# Designing a nanobody against a DinB-like protein

The target was a DinB-like domain-containing protein from an unclassified Marinomonas, and the sequence used may represent one domain of it. The binding site was largely helical, combining a lysine-rich stretch near the N-terminus with a later helix bearing acidic, amide and hydrophobic side chains. The binder was a nanobody (VHH) of 116 residues.

Target sequence: MLPIIKGNLESLKQAKEVVERLSDAAYTHVHQPYMQSSIGQHLRHIIDNYFALIQGLEKGHIDYNWRRRGAPVEHSRNTALAEIDELYQWLINLNESDIEQKLSLVSEVCLAETQSDFATSNLHRELIFVASHSIHHIAIISMNMRLQDIEVPAHFGLAPATATFLRQQDN

Starting nanobody: EVQLVESGGGLVQAGGSLRLSCAASGSISSSDAVGWYRQAPGKQRVVVASILYSGYLYYSNSVKGRFTISRDNAKNTVYLQMNSLKPEDTAVYYCWLLDDDLDEYWGQGTQVTVSS

Backbone model:
């Protein structure tokens, strides 16, 4: 298994572990005023980025602006688990030629106004980005879980480099 | 460690059927992903069918409607029922398992040959 594929599967495994630890109520809870989004909304965003890659590989173009806001995955844990499994299968099916495939992408890049920009990339580079961005969302999810008094595993939301640093300190 | 042993391969005429079995030496957890891959001569190993963690079923487009994957956890066995076989299905078929730690396990493979 290529390291980039394993790293993306590891990120999705944390998303799966989140879903498995929650009740339906906790999954949809918005813990105001500290949180503005539910855990389900963060899970949907993680999953949407991977679906953008799937469509991008098929079409030669990734649209990161595509968002399924309000989709069943935001409030159905069973839907989230099924969609994560679909992403697992897609990642496992990728070969080296798929990974190196050139792609264009579009994303919003401004905070003060709606402005998108375009870039050229390949699937390998975008898998690095999406795995890293997923870790960001898992870190936010972990804070939401703690606010709800739900136990969070110590490894949740750690970047690969941080996990390496912590292992080296134990030696 | 899990060891996977395939059986049920062989020579069959086009339009025929075969059932592949994969026996695991250790227990297969209901949370493990299981599947079948195949490799034709000079080609890459590709997925044929899988059962993932949530029970999600996957079939490649080339086998949809002809092949059925199943598992019997009590027997630690994974099956592939192959119907309406075509010469293009000729390959070495490999049993595959992905455990909860994302470790892959592969069988040694069983040859399936479909004659015209």
């Amino acid at each position: 298994m290529l390291p980039i594929i394993k790293g993306n599967l590891e990120s999705l495994k944390q998303a799966k572990e989140v879903v498995e630890r929650l009740s339906d109520a906790a999954y949809t809870h918005v813990h105001q005023p500290y949180m503005q989004s539910s855990i389900g909304q963060h899970l949907r965003h993680i999953i949407d980025n991977y679906f953008a890659l799937i469509q991008g590989l098929e079409k030669g173009h990734i649209d990161y602006n595509w968002r399924r806001r309000g989709a069943p995955v935001e409030h159905s844990r069973n839907t989230a688990l099924a969609e994560i499994d679909e992403l697992y299968q897609w990642l496992i099916n990728l070969n080296e030629s798929d990974i190196e495939q050139k792609l264009s992408l579009v994303s919003e890049v401004c905070l003060a106004e709606t402005q998108s920009d375009f870039a050229t990339s390949n699937l390998h580079r975008e898998l690095i980005f999406v795995a890293s961005h997923s870790i960001h969302h898992i870190a936010i999810i972990s804070m939401n879980m703690r606010l709800q008094d739900i136990e969070v595993p110590a490894h949740f939301g750690l970047a690969p480099a941080t996990a390496t640093f912590l292992r080296q300190q134990d030696n | 460690e899990v060891q996977l042993v395939e059986s049920g391969g062989g020579l069959v005429q086009a339009g025929g059927s075969l059932r592949l079995s994969c026996a695991a030496s250790g227990s297969i957890s209901s949370s493990d992903a299981v599947g079948w891959y195949r490799q034709a001569p000079g080609k890459q190993r590709v997925v044929v069918a899988s059962i993932l963690y949530s029970g999600y079923l996957y079939y490649s487009n080339s086998v949809k409607g002809r092949f059925t994957i199943s598992r019997d956890n009590a027997k630690n066995t994974v099956y592939l029922q192959m119907n309406s076989l075509k010469p293009e299905d000729t390959a070495v078929y490999y049993c595959w398992l992905l455990d909860d730690d994302l470790d892959e396990y592969w069988g040694q493979g069983t040859q399936v040959t479909v004659s015209s």

All structures and changes in binding described here came from computer prediction, and none was measured experimentally. Residues are numbered sequentially along each chain, without an antibody numbering scheme.

In the starting model, the nanobody's CDR2 lay mainly against target D85, E86, Y88 and Q89. CDR3 reached target M1, K6, L9, E10, K13, K16 and I92, while framework residues Q44 and V47 met target N95 and N93. Each trial altered the working design, meaning the best sequence up to that point.

## Trial 1: S50K/Y58F

The CDR2 changes S50K/Y58F gave a much lower predicted affinity. Binder S50 had hydrogen-bonded to target Q89, and binder Y58 had packed against the same glutamine. The variant could not be placed on the target with confidence. A long, charged lysine may have crowded the space that serine occupied, or the tyrosine hydroxyl may have been missed, but the effects could not be separated. Both changes were discarded.

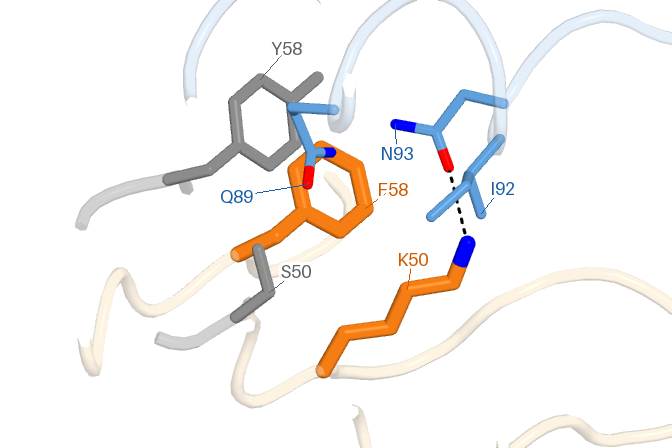
S50K/Y58F is shown near target Q89, I92 and N93, with old side chains in gray, new ones in orange and target residues in blue. The close-ups each come from a single predicted structure, whose polar contacts are dashed; the description keeps to bonds found in a majority of the models.

## Trial 2: Y53M

Y53M, in CDR2, was predicted to impair binding. The binder's tyrosine had rested against target K16 and Y88, with its backbone hydrogen-bonded to target D85. With methionine, no reliable binding arrangement emerged. A flexible chain may have been a poor substitute for a flat ring beside a lysine and another aromatic residue in this design. Y53 stayed.

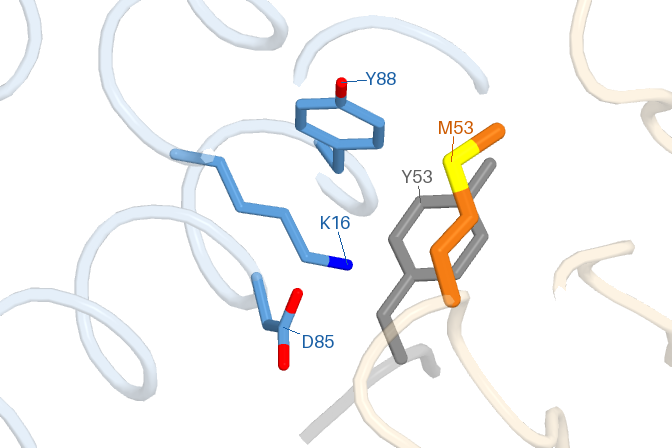
Y53M is shown with target K16, D85 and Y88.

## Trial 3: Y53L

With Y53L at the same position, predicted affinity was again lower. The model gave no dependable placement, so nothing could be identified as replacing the ring's contacts with target K16 and Y88. Leucine, like methionine, is hydrophobic, which suggested that hydrophobicity alone was insufficient here at this stage. The working design was unchanged.

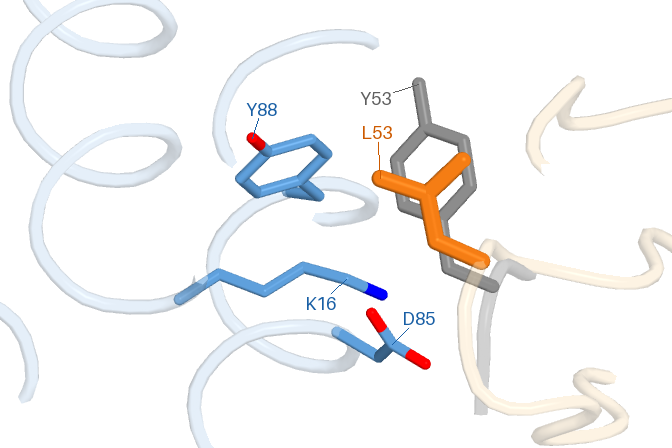
Y53L is shown beside target K16, D85 and Y88.

## Trial 4: Y56K

The CDR2 change Y56K left predicted affinity about the same. Binder Y56 had packed against target D85 and E86, and although a positive charge might seem suited to these acids, the lysine only grazed them. Binder Y53 and S54 also lost their backbone hydrogen bonds to D85, and S54 lost contact with target L81. General electrostatic attraction may have offset these losses. The change was not kept.

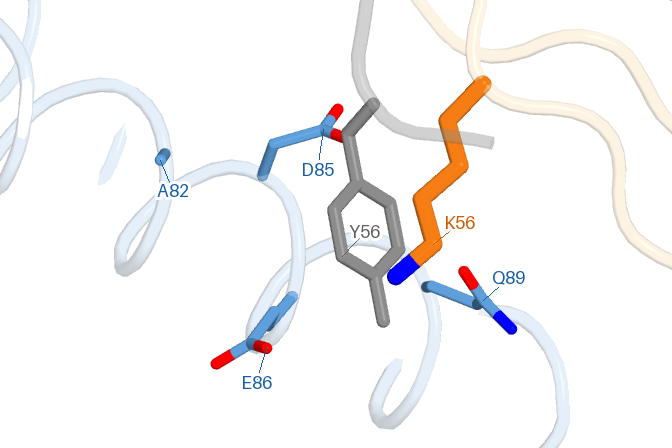
Y56K is shown with target A82, D85, E86 and Q89.

## Trial 5: D100P

D100P, in CDR3, was predicted to improve binding. The binder's aspartate had formed a salt bridge with target K16 and a backbone hydrogen bond with target K13. Proline gave up the salt bridge but kept the hydrogen bond, so the contacts alone did not explain the gain. Because proline restricts backbone rotation, it may have steadied the loop in a suitable shape, and an exposed salt bridge often contributes little. P100 entered the working design.

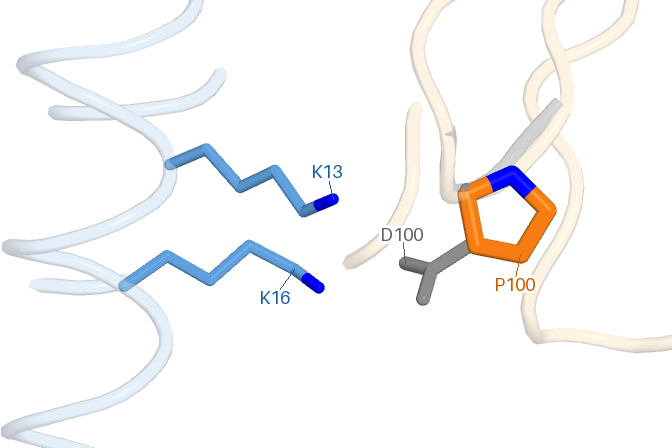
D100P is shown next to target K13 and K16.

## Trial 6: Y56R

Predicted affinity was far lower after Y56R in CDR2. Where tyrosine had packed on target D85 and E86, arginine made only glancing contact with them and with target A82. Binder Y53 and S54 again lost their backbone bonds to D85, and S54 its packing on target L81. Lysine had caused the same losses with little effect, so they did not account for the size of this drop. The change was rejected.

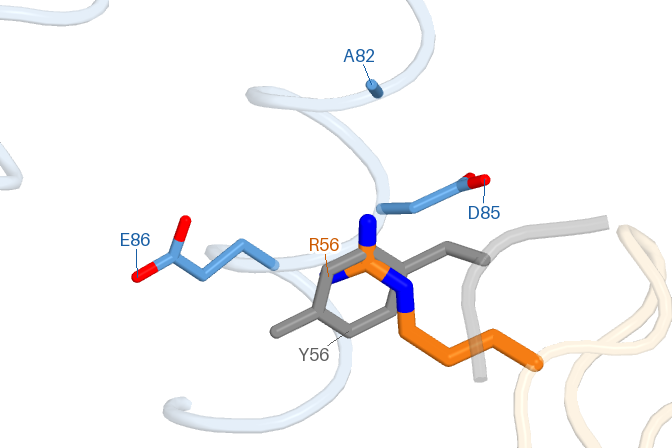
Y56R is shown near target A82, D85 and E86.

## Trial 7: L52I/Y58L

Together, the CDR2 changes L52I/Y58L were predicted to impair binding severely. Binder L52 had lain against target D85, and binder Y58 against target Q89, but the variant's position on the target was uncertain. Isoleucine branches closer to the backbone than leucine, and leucine lacks tyrosine's broad ring, so either change could have disturbed the fit. Neither was carried forward.

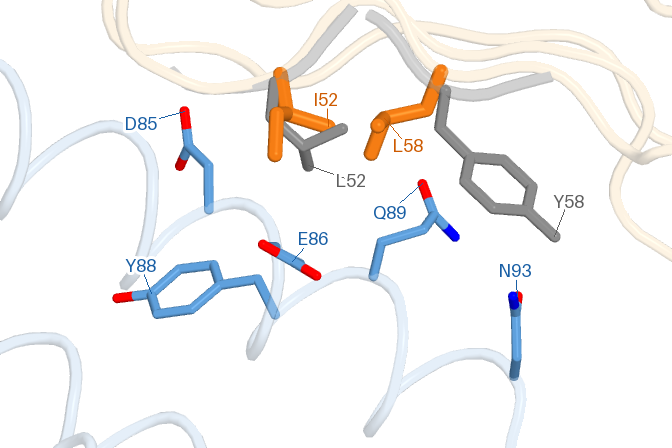
L52I/Y58L is shown laid onto the earlier design's pose, with target D85, E86, Y88, Q89 and N93.

## Trial 8: Y58L

Y58L alone also produced a much lower predicted affinity. Once the binder's ring against target Q89 was removed, the model again found no trustworthy arrangement. This change was therefore sufficient for a large loss, leaving the effect of L52I unknown. Tyrosine's flat, partly polar side chain probably suited the glutamine's amide better than leucine did. Y58 was retained.

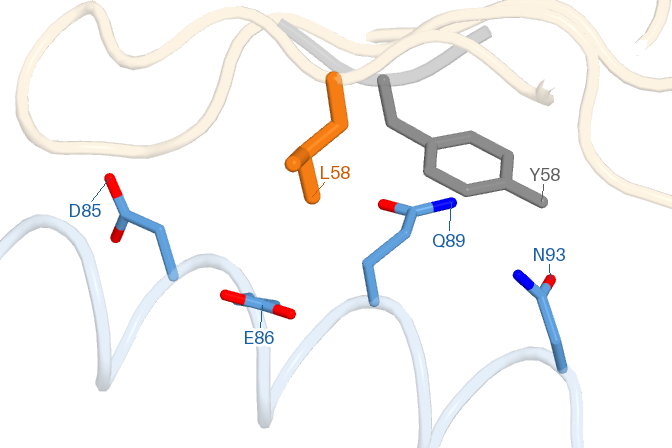
Y58L is shown with target D85, E86, Q89 and N93.

## Trial 9: S29A

The CDR1 change S29A raised predicted affinity. Neither serine nor alanine made a lasting contact with the target, but other binder residues rearranged. D32 gained a salt bridge to target K13 and a hydrogen bond to target Y88, and L52 began to pack on Y88. Meanwhile, Y53 lost its packing on Y88 and its backbone bond to target D85, and S54 left target L81.

The benefit was presumably indirect, perhaps through a CDR1 shape that presented D32 more effectively. A29 joined P100 in the working design.

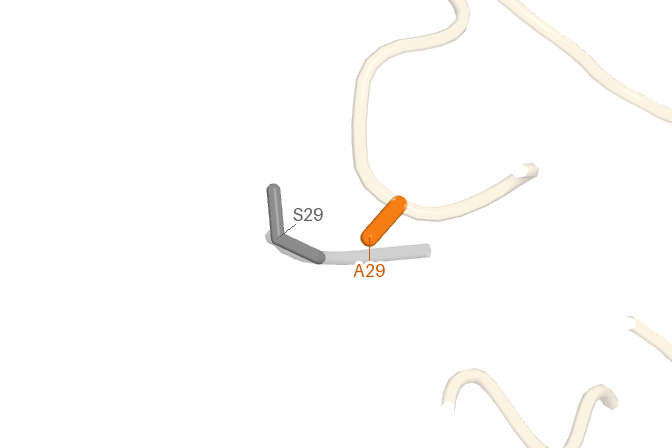
S29A is shown with no target residue close enough to be drawn.

## Trial 10: Y56R/L57I

Predicted affinity was higher with Y56R/L57I in CDR2. Binder Y56 had been packing on target D85, E86 and Q89, and arginine kept contact with E86 and Q89. Binder L57 had made no consistent contact, whereas I57 formed a backbone hydrogen bond to Q89. Binder S50 switched its hydrogen bond from Q89 to target N93. In the framework, V47 packed on N93 and Q44 hydrogen-bonded to target E96, while L98 in CDR3 lost contact with target I92.

Y56R had been strongly unfavorable in trial 6, so its effect apparently depended on its surroundings. Isoleucine may have helped reposition the backbone, but L57I was never tested alone, and S29A had also arrived since then. Both changes were kept.

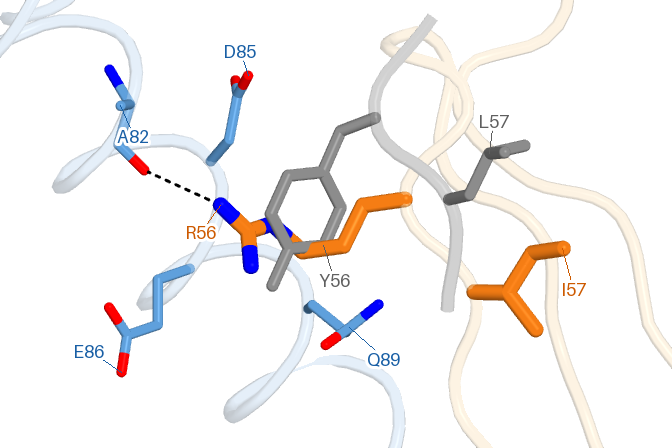
Y56R/L57I is shown with target A82, D85, E86 and Q89.

## Trial 11: D103E

D103E, in CDR3, made little difference to predicted affinity. Binder D103 had begun with a salt bridge to target K6 but by now hardly reached it. The longer glutamate restored that bridge, yet its benefit may have been cancelled by the cost of ordering flexible side chains and displacing their water. The working design kept D103.

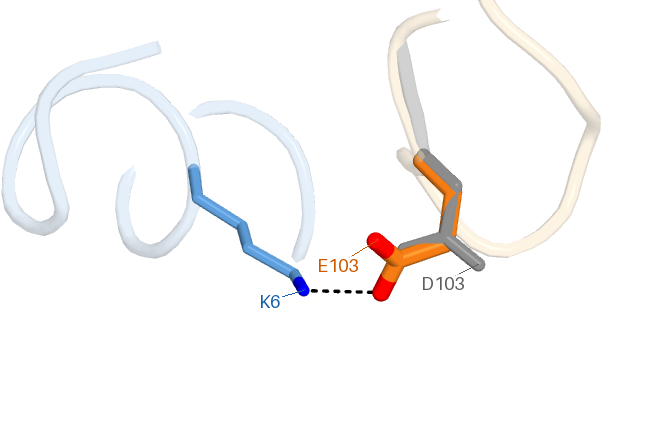
D103E is shown beside target K6.

## Trial 12: S31A

Predicted affinity was essentially unchanged by S31A in CDR1. Neither side chain engaged the target consistently. The substitution was chemically the same as S29A, but here the hydroxyl seemed to matter little to either the loop or the interface. The change was not adopted.

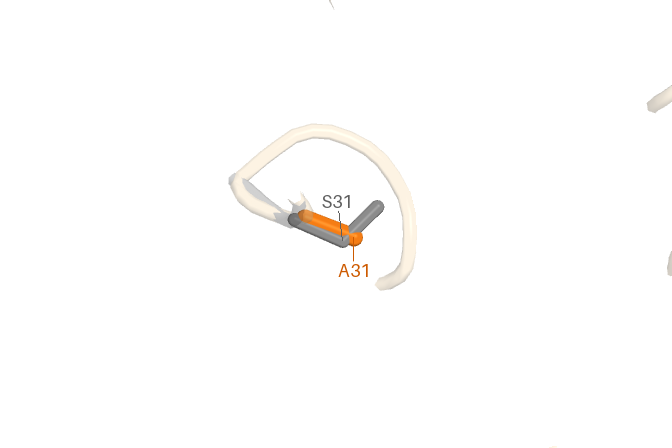
S31A is shown with no target residue near enough to appear.

## Trial 13: S31A/Y53L

Combining S31A in CDR1 with Y53L in CDR2 left predicted affinity at a similar level. Binder position 31 still made no regular contact. Binder Y53 had by this point been packing on target K16, D85 and Y88 and hydrogen-bonding to D85, and leucine maintained none of this. However, binder L52 gained packing on target Q89, and binder R56 formed a salt bridge with D85.

These new contacts may have compensated for the missing ring. The contrast with trial 3 suggested that the need for Y53 depended on the rest of the binder. Neither change was kept.

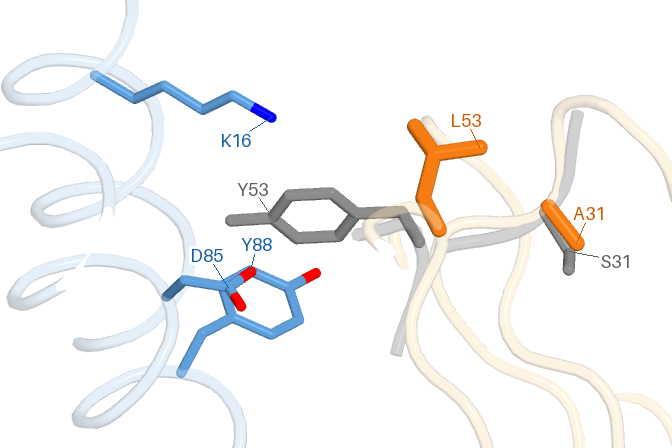
S31A/Y53L is shown with target K16, D85 and Y88.

## Trial 14: V34L/D103E

V34L/D103E, spanning CDR1 and CDR3, had no appreciable effect on predicted affinity. Binder position 34 had no stable target contact with either side chain. Binder E103 again turned a marginal contact with target K6 into a salt bridge, while binder Q44 lost its hydrogen bond to target E96. As in trial 11, the bridge brought no net gain, and the working design stood.

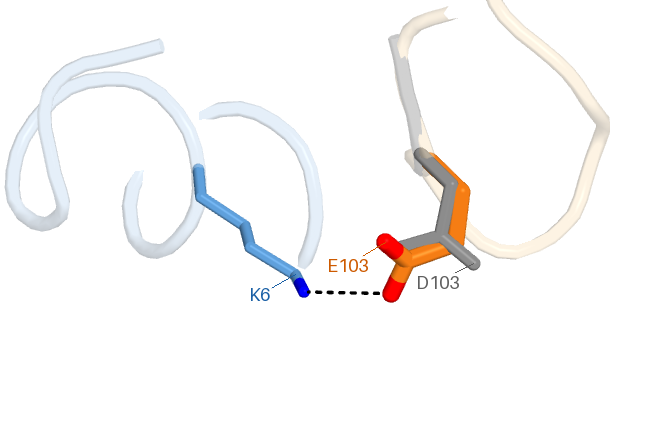
D103E is shown near target K6.

## Trial 15: S54D/P100R

S54D in CDR2 and P100R in CDR3 together lowered predicted affinity sharply. Binder S54 had hydrogen-bonded to target D85, while binder P100 now only brushed target K13. No convincing placement was found for the variant. Each change put a charge near a like charge, aspartate by D85 and arginine by K13, and losing proline may also have loosened the loop. Their separate effects were unresolved, and both were discarded.

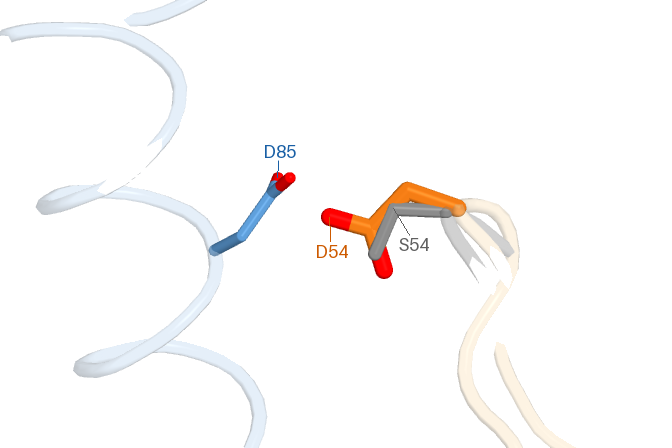
S54D is shown laid onto the earlier design's pose, next to target D85.

## The final design

The best design was the one reached in trial 10, carrying S29A/Y56R/L57I/D100P. Its predicted affinity was much higher than that of the starting nanobody, and its interface was modelled with confidence.

Final nanobody: EVQLVESGGGLVQAGGSLRLSCAASGSIASSDAVGWYRQAPGKQRVVVASILYSGRIYYSNSVKGRFTISRDNAKNTVYLQMNSLKPEDTAVYYCWLLDPDLDEYWGQGTQVTVSS

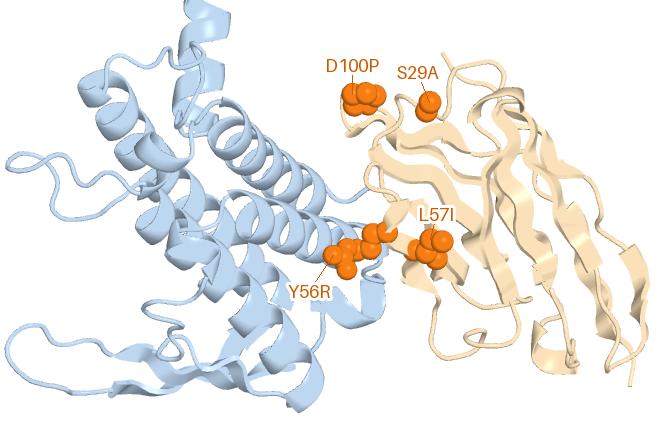
The whole final complex is shown with the target in pale blue, the binder in pale orange and the side chains that differ from the start as orange spheres.

## What the predictions favored

CDR2 carried much of the modelled interface, along the target helix from D85 to N93. The predictions favored tyrosine at binder position 58, against target Q89 and N93, and retained small hydrogen-bonding serines at 50 and 54, facing N93 and D85. Binder L52 and Y53 supplied packing against target D85 and Y88, although the ring at 53 became replaceable in a later variant. Binder R56, beside target E86 and Q89, was favored only together with I57 in a design already carrying A29.

Around target K13, the predictions favored alanine at binder position 29 and proline at 100, both possibly acting through loop shape, with the acidic binder D32 bridging to K13 and bonding to target Y88. Other contacts were present but never tested directly. Binder W96 covered target I92, L102 lay across target K6, L9, E10 and K13, and L98 and E104 met target M1. The framework's V47 and Q44 reached target N93 and E96.

The predictions argued against leucine at binder position 58, against arginine at 56 without that supporting context, and against the combinations S50K/Y58F and S54D/P100R. Restoring the salt bridge to target K6 offered no predicted advantage. Overall, they favored a close CDR2 fit and well-positioned loops over simply adding opposite charges.